# Sequence Changes in a Nanobody Directed at a VRR-NUC Domain-Containing Protein

The target was a VRR-NUC domain-containing protein, of which the sequence shown may be a single domain.

Target sequence: MTKSESDIQSLILIYVTSLPESFAFRMNTGVSNNDGRFTRYGIPGQPDIFMIYRGRFIGVEVKTKTGRQSEKQKQWQRNCERAGGIYILARSVDDVRDRLMSEGLL

Starting nanobody, the first working design, numbered sequentially along the chain: QVQLQESGGGLVQAGGSLRLSCAASGSISSIKFMGWYRQAPGKEREFVAGIFSNGDTYYADSVKGRFTISRDNDTVYLQMNSLKPEDTAVYYCAAYEGDFIQGSDLPLYWGQGTQVTVSS

Backbone model:
Amino acid sequence: MTKSESDIQSLILIYVTSLPESFAFRMNTGVSNNDGRFTRYGIPGQPDIFMIYRGRFIGVEVKTKTGRQSEKQKQWQRNCERAGGIYILARSVDDVRDRLMSEGLL
Amino acid sequence: QVQLQESGGGLVQAGGSLRLSCAASGSISSIKFMGWYRQAPGKEREFVAGIFSNGDTYYADSVKGRFTISRDNDTVYLQMNSLKPEDTAVYYCAAYEGDFIQGSDLPLYWGQGTQVTVSS
């Protein structure tokens, strides 16, 4: 009964969008091909969801129960936290809520 | 284009049960997700339970084992058993259609809410 990362991302996005004073969005990374013209977008290792909540920058990386961060994701996390951002590794909506509470934002 | 109407709320003693319903109408062929959220006085809205079009269900930890979400066509149900005073809240139905789109364009619909009050 492994739950989908995509479903968990959707649940989290719906939740954080419902919070007052929140601005949240999702950005993909990848390469597109338009008639042989490749375009790169996003930053390798970036989290699944970006948000600004009550003036704080927050990245949310979503994993299933057994999923692990890649090395690029770990580096992105370190850069984010060194700059004063909040990085949440979330496996559920509750993980996000609990972290926001611990930061005093709820 | 989608309208959501909740029903089934009310007053119940602790340990009791209620069944909430949310009927969707309008342009409903593209609904990918239906779910329940709740908001108690003085608190932020929180996730309760959700069901995706592929049948996968998700629950907040605080309700696992007590609440069951199910879907029959365009109606989603929340069976709430072993209710506790802390379950007291306005319960909102939510739905979204289509695939997630990069950016802030999330076509999310909310119902008007139904009050659930659990007395001790």

All structures and all effects on binding were predicted in silico, and none was measured.

## 1. F33L + T57D + Y96S + L108F

The first candidate combined four substitutions. In CDR1, F33 packed on the target's L11 and I14. In CDR2, T57 made a hydrogen bond to the target's K3 through its backbone. In CDR3, Y96 and L108 both packed on the target's I14.

The candidate was predicted to bind much worse than the starting design, which remained the working design. The model did not place the complex reliably, so no new contacts could be read. Y96S exchanged a large aromatic side chain for a small polar one beside the apolar I14, which may have contributed, but the four effects could not be separated.

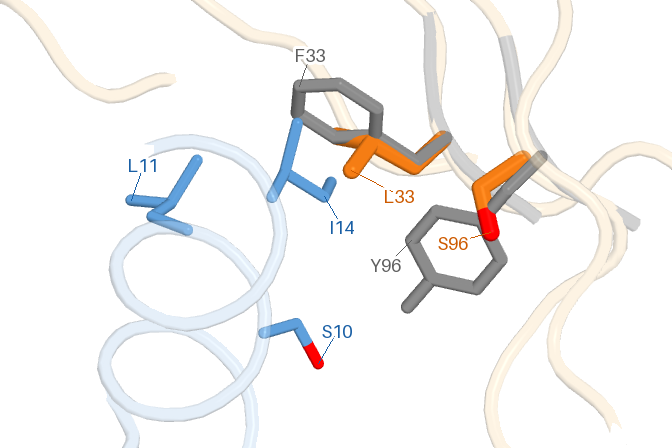
Close-up of F33L and Y96S, with the variant laid onto the earlier design's pose: old side chains in gray, new ones in orange, and the target's S10, L11 and I14 in blue. These views use one predicted model apiece and draw its polar contacts as dashes; the text goes by what most predictions agree on, which may be fewer bonds.

## 2. T57I

This candidate changed T57 alone. The threonine's link to the target was the backbone hydrogen bond to K3, with no lasting contact from its side chain.

Predicted binding was improved, and T57I was carried forward. I57 itself held no lasting contact with the target. Elsewhere, the binder's L106 now packed on the target's T17, while F100 no longer packed on the target's R26. These small shifts do not explain the gain.

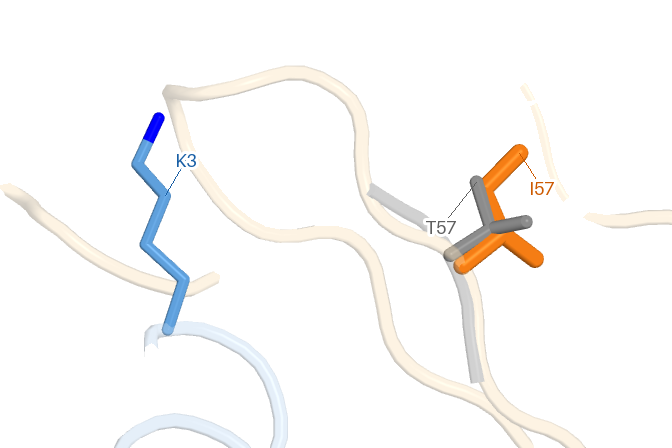
Close-up of T57I with the target's K3.

## 3. S104F

S104 lies in CDR3. In the working design, which now contained I57, it had no lasting contact with the target.

Predicted binding was essentially unchanged, and the substitution was not kept. F104 did pack on the target's F23, an aromatic residue in a strand, and a backbone-to-backbone hydrogen bond formed with the target's A24. The binder's F100 also packed on R26 again. The added aromatic contact was chemically reasonable, but it brought no predicted advantage on its own.

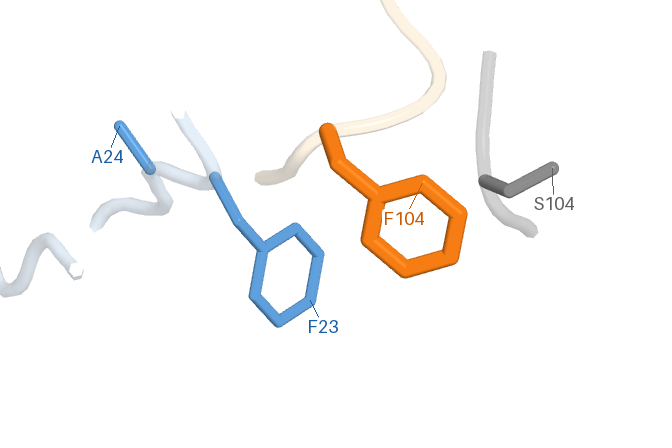
Close-up of S104F, with the old binder laid onto the new pose, and the target's F23 and A24.

## 4. F52M + Y58A + Y59T + Y96M

Three of these substitutions fell in CDR2 and one in CDR3. F52 packed on the target's D7, S10 and L11. Y58 packed on D7 and L11 and also formed a hydrogen bond to D7. Y59 came only marginally close to the target's D94, and Y96 packed on I14.

The candidate was expected to be a much weaker binder, and the working design was retained. The binder shifted on the target. M52 kept D7 and L11 but lost S10, A58 packed on L11 and V93, and T59 and M96 made only marginal contacts, with Y15 and S10 respectively. The binder's K32 gained a salt bridge with D7, and F47 gained packing on I14 and S18, but Y37 lost I14 and E44 lost L19 and P20. Alanine has no side-chain group able to replace the tyrosine's hydrogen bond to D7, which may account for part of the loss.

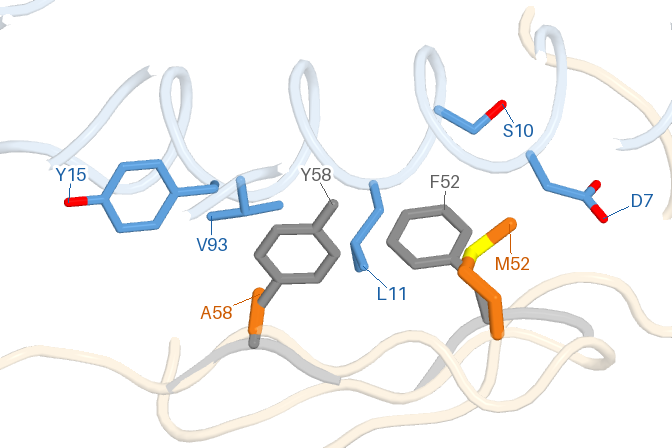
Close-up of Y58A and F52M, with the old binder laid onto the new pose, and the target's D7, S10, L11, Y15 and V93.

## 5. I28T + F33L + Y96L + S104F

Two substitutions were in CDR1 and two in CDR3. I28 and S104 had no lasting contact with the target, F33 packed on L11 and I14, and Y96 packed on I14.

This candidate was predicted to bind better, and all four substitutions entered the working design. T28 remained without a lasting contact. L33 kept both L11 and I14, L96 kept I14, and F104 packed on F23. Among unchanged binder residues, the side chain of Y37 gained a hydrogen bond to the backbone of the target's L11 and packed on Y15, while R45 packed on S18. Leucine probably suited positions 33 and 96 because it stayed apolar against an apolar surface. The source of the gain was not isolated, although S104F alone had made no difference.

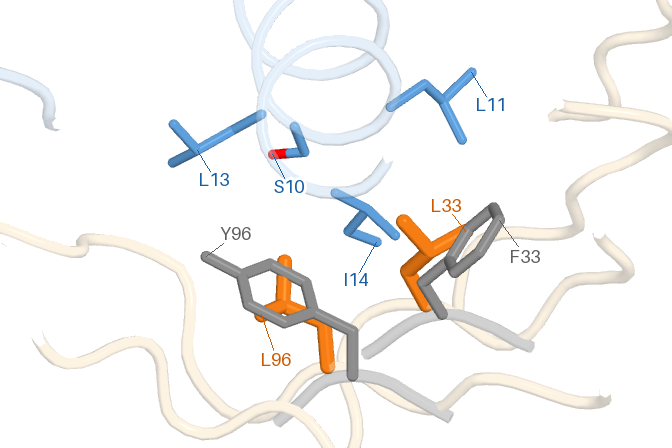
Close-up of F33L and Y96L with the target's S10, L11, L13 and I14.

## 6. F104V

The newly introduced F104 packed on the target's F23. This candidate replaced it with a smaller, branched apolar residue.

Predicted binding was unchanged, to within the resolution of the comparison, and F104 was kept. V104 still packed on F23, which suggests that an aromatic ring was not essential for this contact.

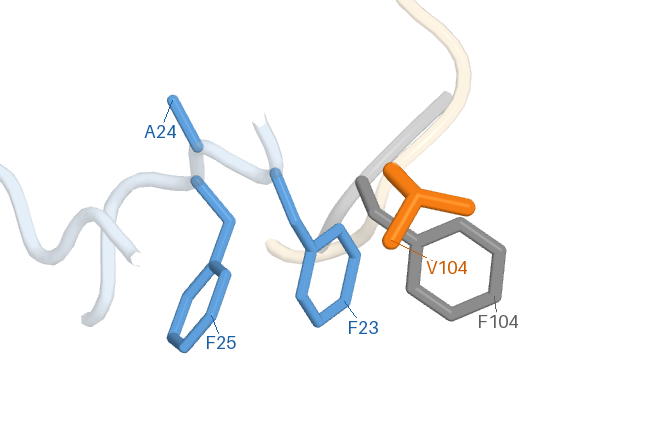
Close-up of F104V with the target's F23, A24 and F25.

## 7. F100L

F100, in CDR3, packed on the target's R26, a loop residue.

The substitution was predicted to leave binding about the same, and the working design stood. L100 packed on Q9, S10 and L13 as well as R26, but the binder's L96 lost its packing on I14. The broader contact at one position may have been offset by the loss at the other.

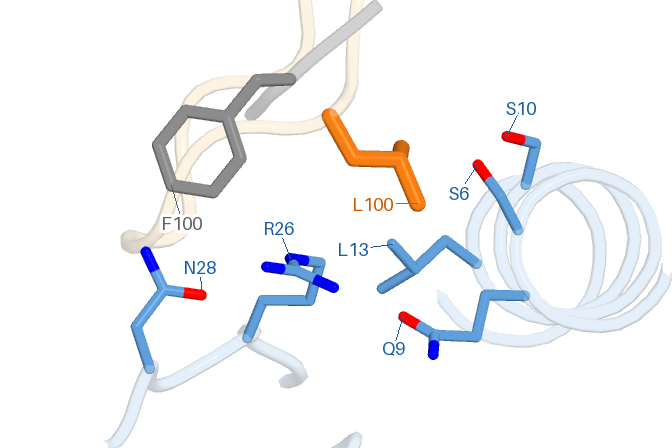
Close-up of F100L with the target's S6, Q9, S10, L13, R26 and N28.

## 8. F104Y

This candidate returned to position 104, where F104 packed on F23, and added a hydroxyl group to the ring.

Predicted binding showed no meaningful change, and F104 was retained. Y104 packed on the target's F25 as well as F23, while the binder's F100 lost its contact with R26. Tyrosine kept the aromatic character of the site, which fits the neutral result.

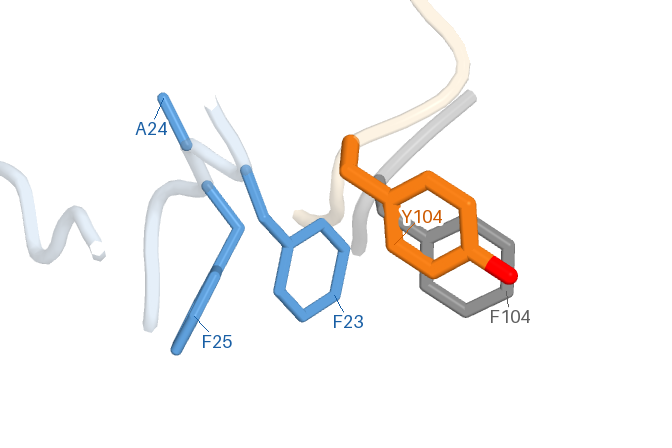
Close-up of F104Y with the target's F23, A24 and F25.

## 9. Y58R

Y58, in CDR2, packed on the target's D7 and L11 and formed a hydrogen bond to D7. Arginine brought a positive charge close to this acidic residue.

The substitution was nevertheless predicted to impair binding severely, and it was rejected. R58 packed on I8 and L11 but made no contact with D7. The salt bridge between the binder's E44 and the target's R54 was also lost, as was the packing of F52 on S10. The likeliest reason is that the opposite charge did not make up for the tyrosine's lost contacts with D7.

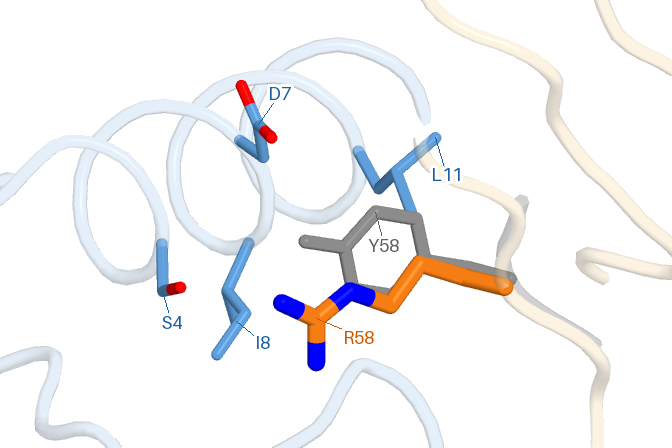
Close-up of Y58R with the target's S4, D7, I8 and L11.

## 10. L108I

L108, in CDR3, packed on the target's I14, a helix residue. Isoleucine differs from leucine in shape but is similarly apolar.

Predicted binding was unchanged, and L108 was kept. I108 still packed on I14, although the binder's L96 no longer did. The preserved apolar character probably explains the tolerance.

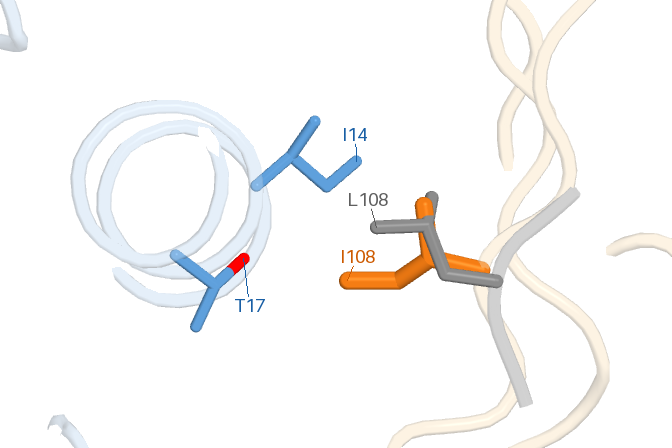
Close-up of L108I with the target's I14 and T17.

## 11. L108D

At the same position, this candidate replaced the leucine that packed on I14 with a negatively charged residue.

The substitution was predicted to diminish binding drastically, and the working design did not change. The complex could no longer be modelled with confidence, so D108 could not be assigned any contacts. A charged group facing the apolar I14 is the probable cause.

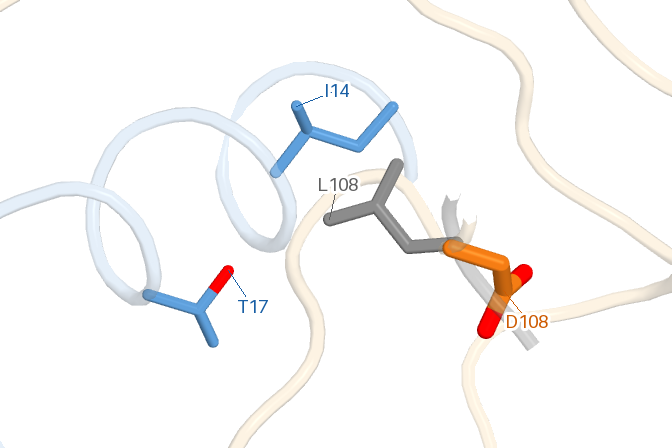
Close-up of L108D, with the variant laid onto the earlier design's pose, and the target's I14 and T17.

## 12. N54D + D56S + L96Y + L108K

In CDR2, N54 made only a marginal contact with the target's K3, and D56 sat near D7, which carries the same negative charge. In CDR3, L96 and L108 both packed on I14.

The candidate was expected to be a far weaker binder, and none of its substitutions was retained. Again, the predicted complex was too uncertain for contacts to be described. D56S removed a like charge, so charge alone gives no reason to blame it. L108K placed a charge against I14, as L108D had, and is a plausible contributor, though the combination does not prove it.

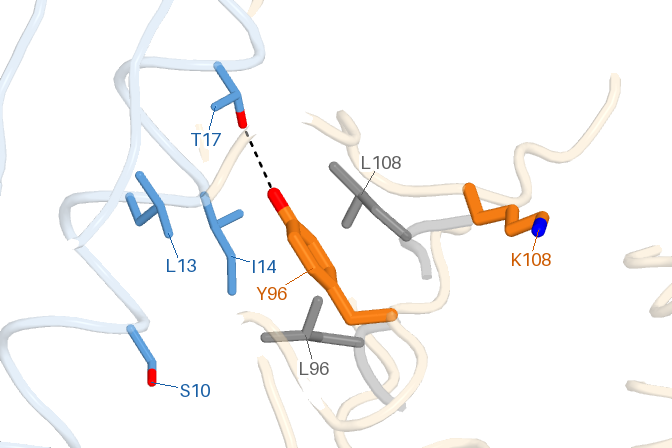
Close-up of L96Y and L108K with the target's S10, L13, I14 and T17.

## 13. I101R

I101, in CDR3, touched the target's R26 only marginally.

Predicted binding was about the same, and I101 stayed in place. R101 had no lasting contact with the target. Since the isoleucine had contributed so little contact, there was probably little to lose.

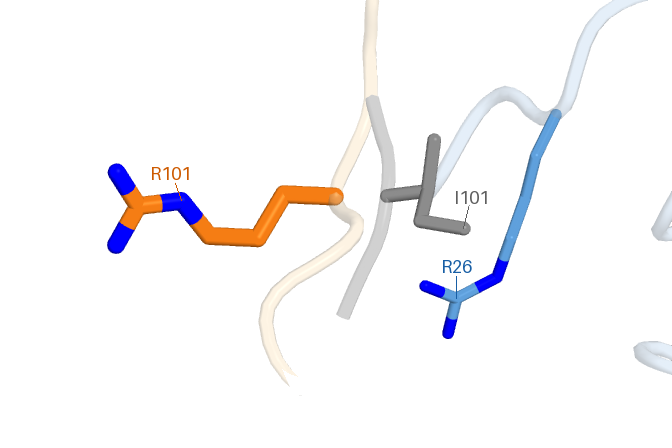
Close-up of I101R with the target's R26.

## 14. F52S

F52, in CDR2, packed on the target's D7, S10 and L11. Serine replaced this large aromatic side chain with a small polar one.

The candidate was predicted to improve binding, and F52S joined the working design. S52 itself made only a slight contact with D7. Around it, K32 gained a hydrogen bond to the target's S6, L33 packed on D7, and L96 packed on S10, while L33 and L96 both gave up I14. The smaller side chain may have left room for these neighbors to resettle.

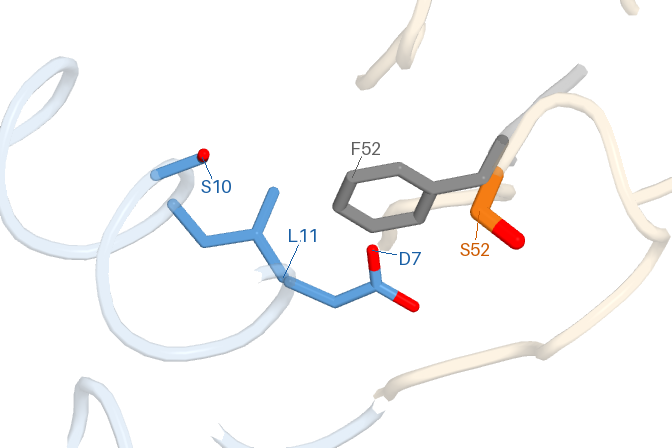
Close-up of F52S with the target's D7, S10 and L11.

## 15. N54L

N54, in CDR2, was still only marginally in contact with the target's K3.

Predicted binding was unchanged, and the asparagine was kept. L54 did pack on K3, but an apolar side chain offers nothing to satisfy the lysine's charge, which may be why the extra contact brought no gain.

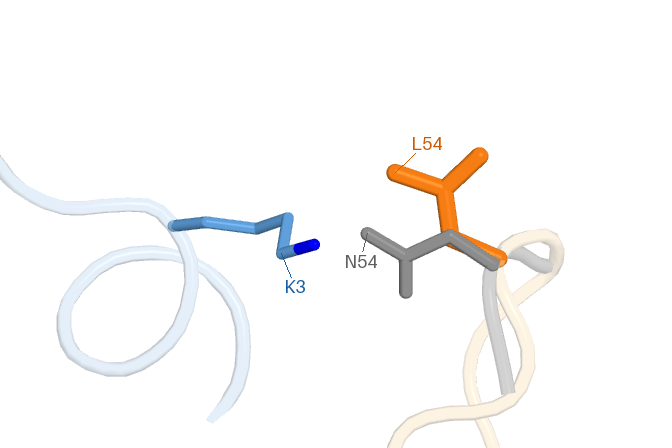
Close-up of N54L with the target's K3.

## 16. F104Y

This substitution was examined again, now in the working design containing S52. F104 still packed on F23.

It was once more predicted to make no real difference, and F104 remained. Y104 packed on both F23 and F25, as before. The repeated result suggests that either aromatic residue suits this site.

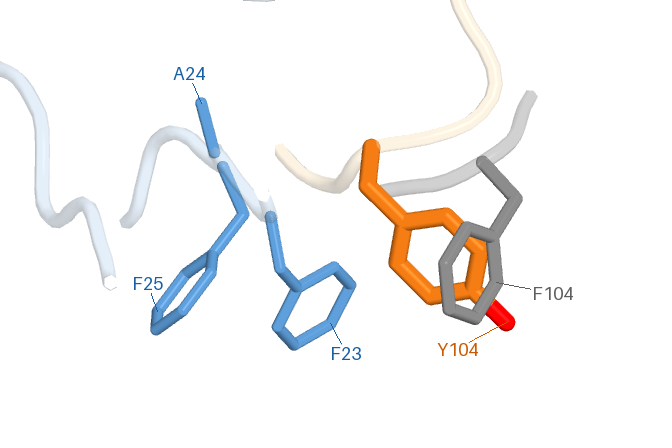
Close-up of F104Y with the target's F23, A24 and F25.

## 17. Q102L

Q102, in CDR3, packed on the target's M27, a loop residue.

The candidate was predicted to bind about as well as the working design, which was left as it was. L102 had no lasting contact with the target, so the glutamine's packing on M27 appears to have contributed little.

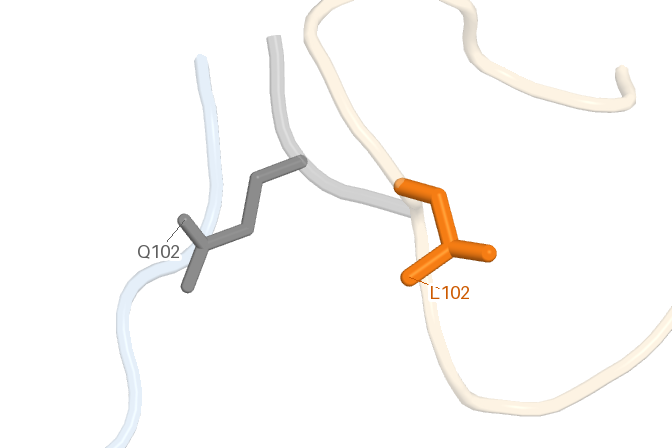
Close-up of Q102L, with the old binder laid onto the new pose; no target residue is close enough to be drawn.

## 18. L33D + F100W + L106V + L108S

In CDR1, L33 packed on the target's D7 and L11. In CDR3, F100 packed on L13 and R26, L106 on L13, and L108 on I14.

Predicted binding was greatly reduced, and all four substitutions were discarded. No dependable arrangement of the complex emerged, so the new contacts remain unknown. L33D set a negative charge near the acidic D7 and may have contributed, but the individual effects were not resolved.

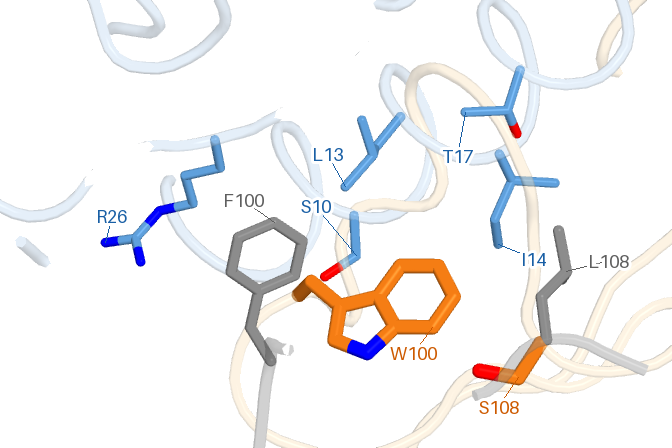
Close-up of F100W and L108S, with the variant laid onto the earlier design's pose, and the target's S10, L13, I14, T17 and R26.

## The final design

The best design was therefore the starting nanobody with I28T, F33L, F52S, T57I, Y96L and S104F. It was predicted to bind much better than the starting design.

Final design: QVQLQESGGGLVQAGGSLRLSCAASGSTSSIKLMGWYRQAPGKEREFVAGISSNGDIYYADSVKGRFTISRDNDTVYLQMNSLKPEDTAVYYCAALEGDFIQGFDLPLYWGQGTQVTVSS

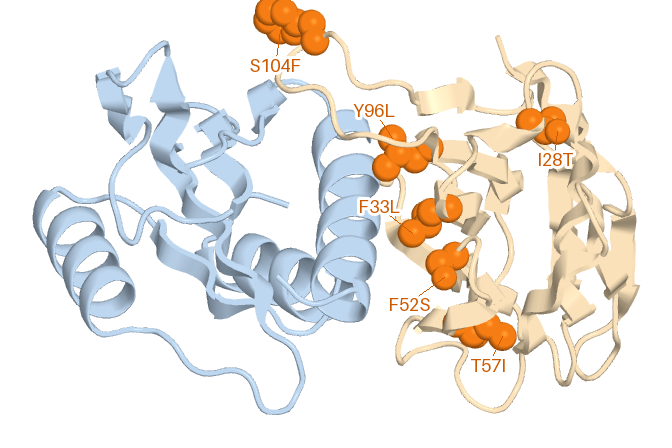
The whole final complex, with the target in pale blue, the binder in pale orange, and the side chains that differ from the start as orange spheres.

## What this target wants from a binder

The predictions favor an apolar CDR3 surface against the target's helix residues L13 and I14. Position 108 is the clearest case: leucine and isoleucine performed alike, whereas aspartate alone was severely damaging. Lysine and serine there appeared only in failed combinations, which agree with this pattern without proving it. Leucine is also favored at positions 33 and 96, though more tentatively, because both entered in a combination.

Y58 should be kept. Its hydrogen bond to D7 and its packing on D7 and L11 were not replaced by arginine, despite the favorable charge. At position 52, the predictions favor small serine over bulky phenylalanine, and at position 57 isoleucine over threonine, although the contacts do not explain the latter.

Other positions are more forgiving. At 104, phenylalanine, tyrosine and valine were equivalent beside F23, and phenylalanine was no better than serine when tested alone. Single changes at 54, 100, 101 and 102 also had no clear effect, so a new contact there should not be assumed to help.

In the final model, the binder's E44 and E46 form salt bridges with the target's R54 and R97, and K32 forms hydrogen bonds to S6 and S10. These residues were never varied, so keeping them is a cautious choice, not a tested rule. Above all, the predictions advise against placing a charge opposite I14 or giving up the tyrosine beside D7.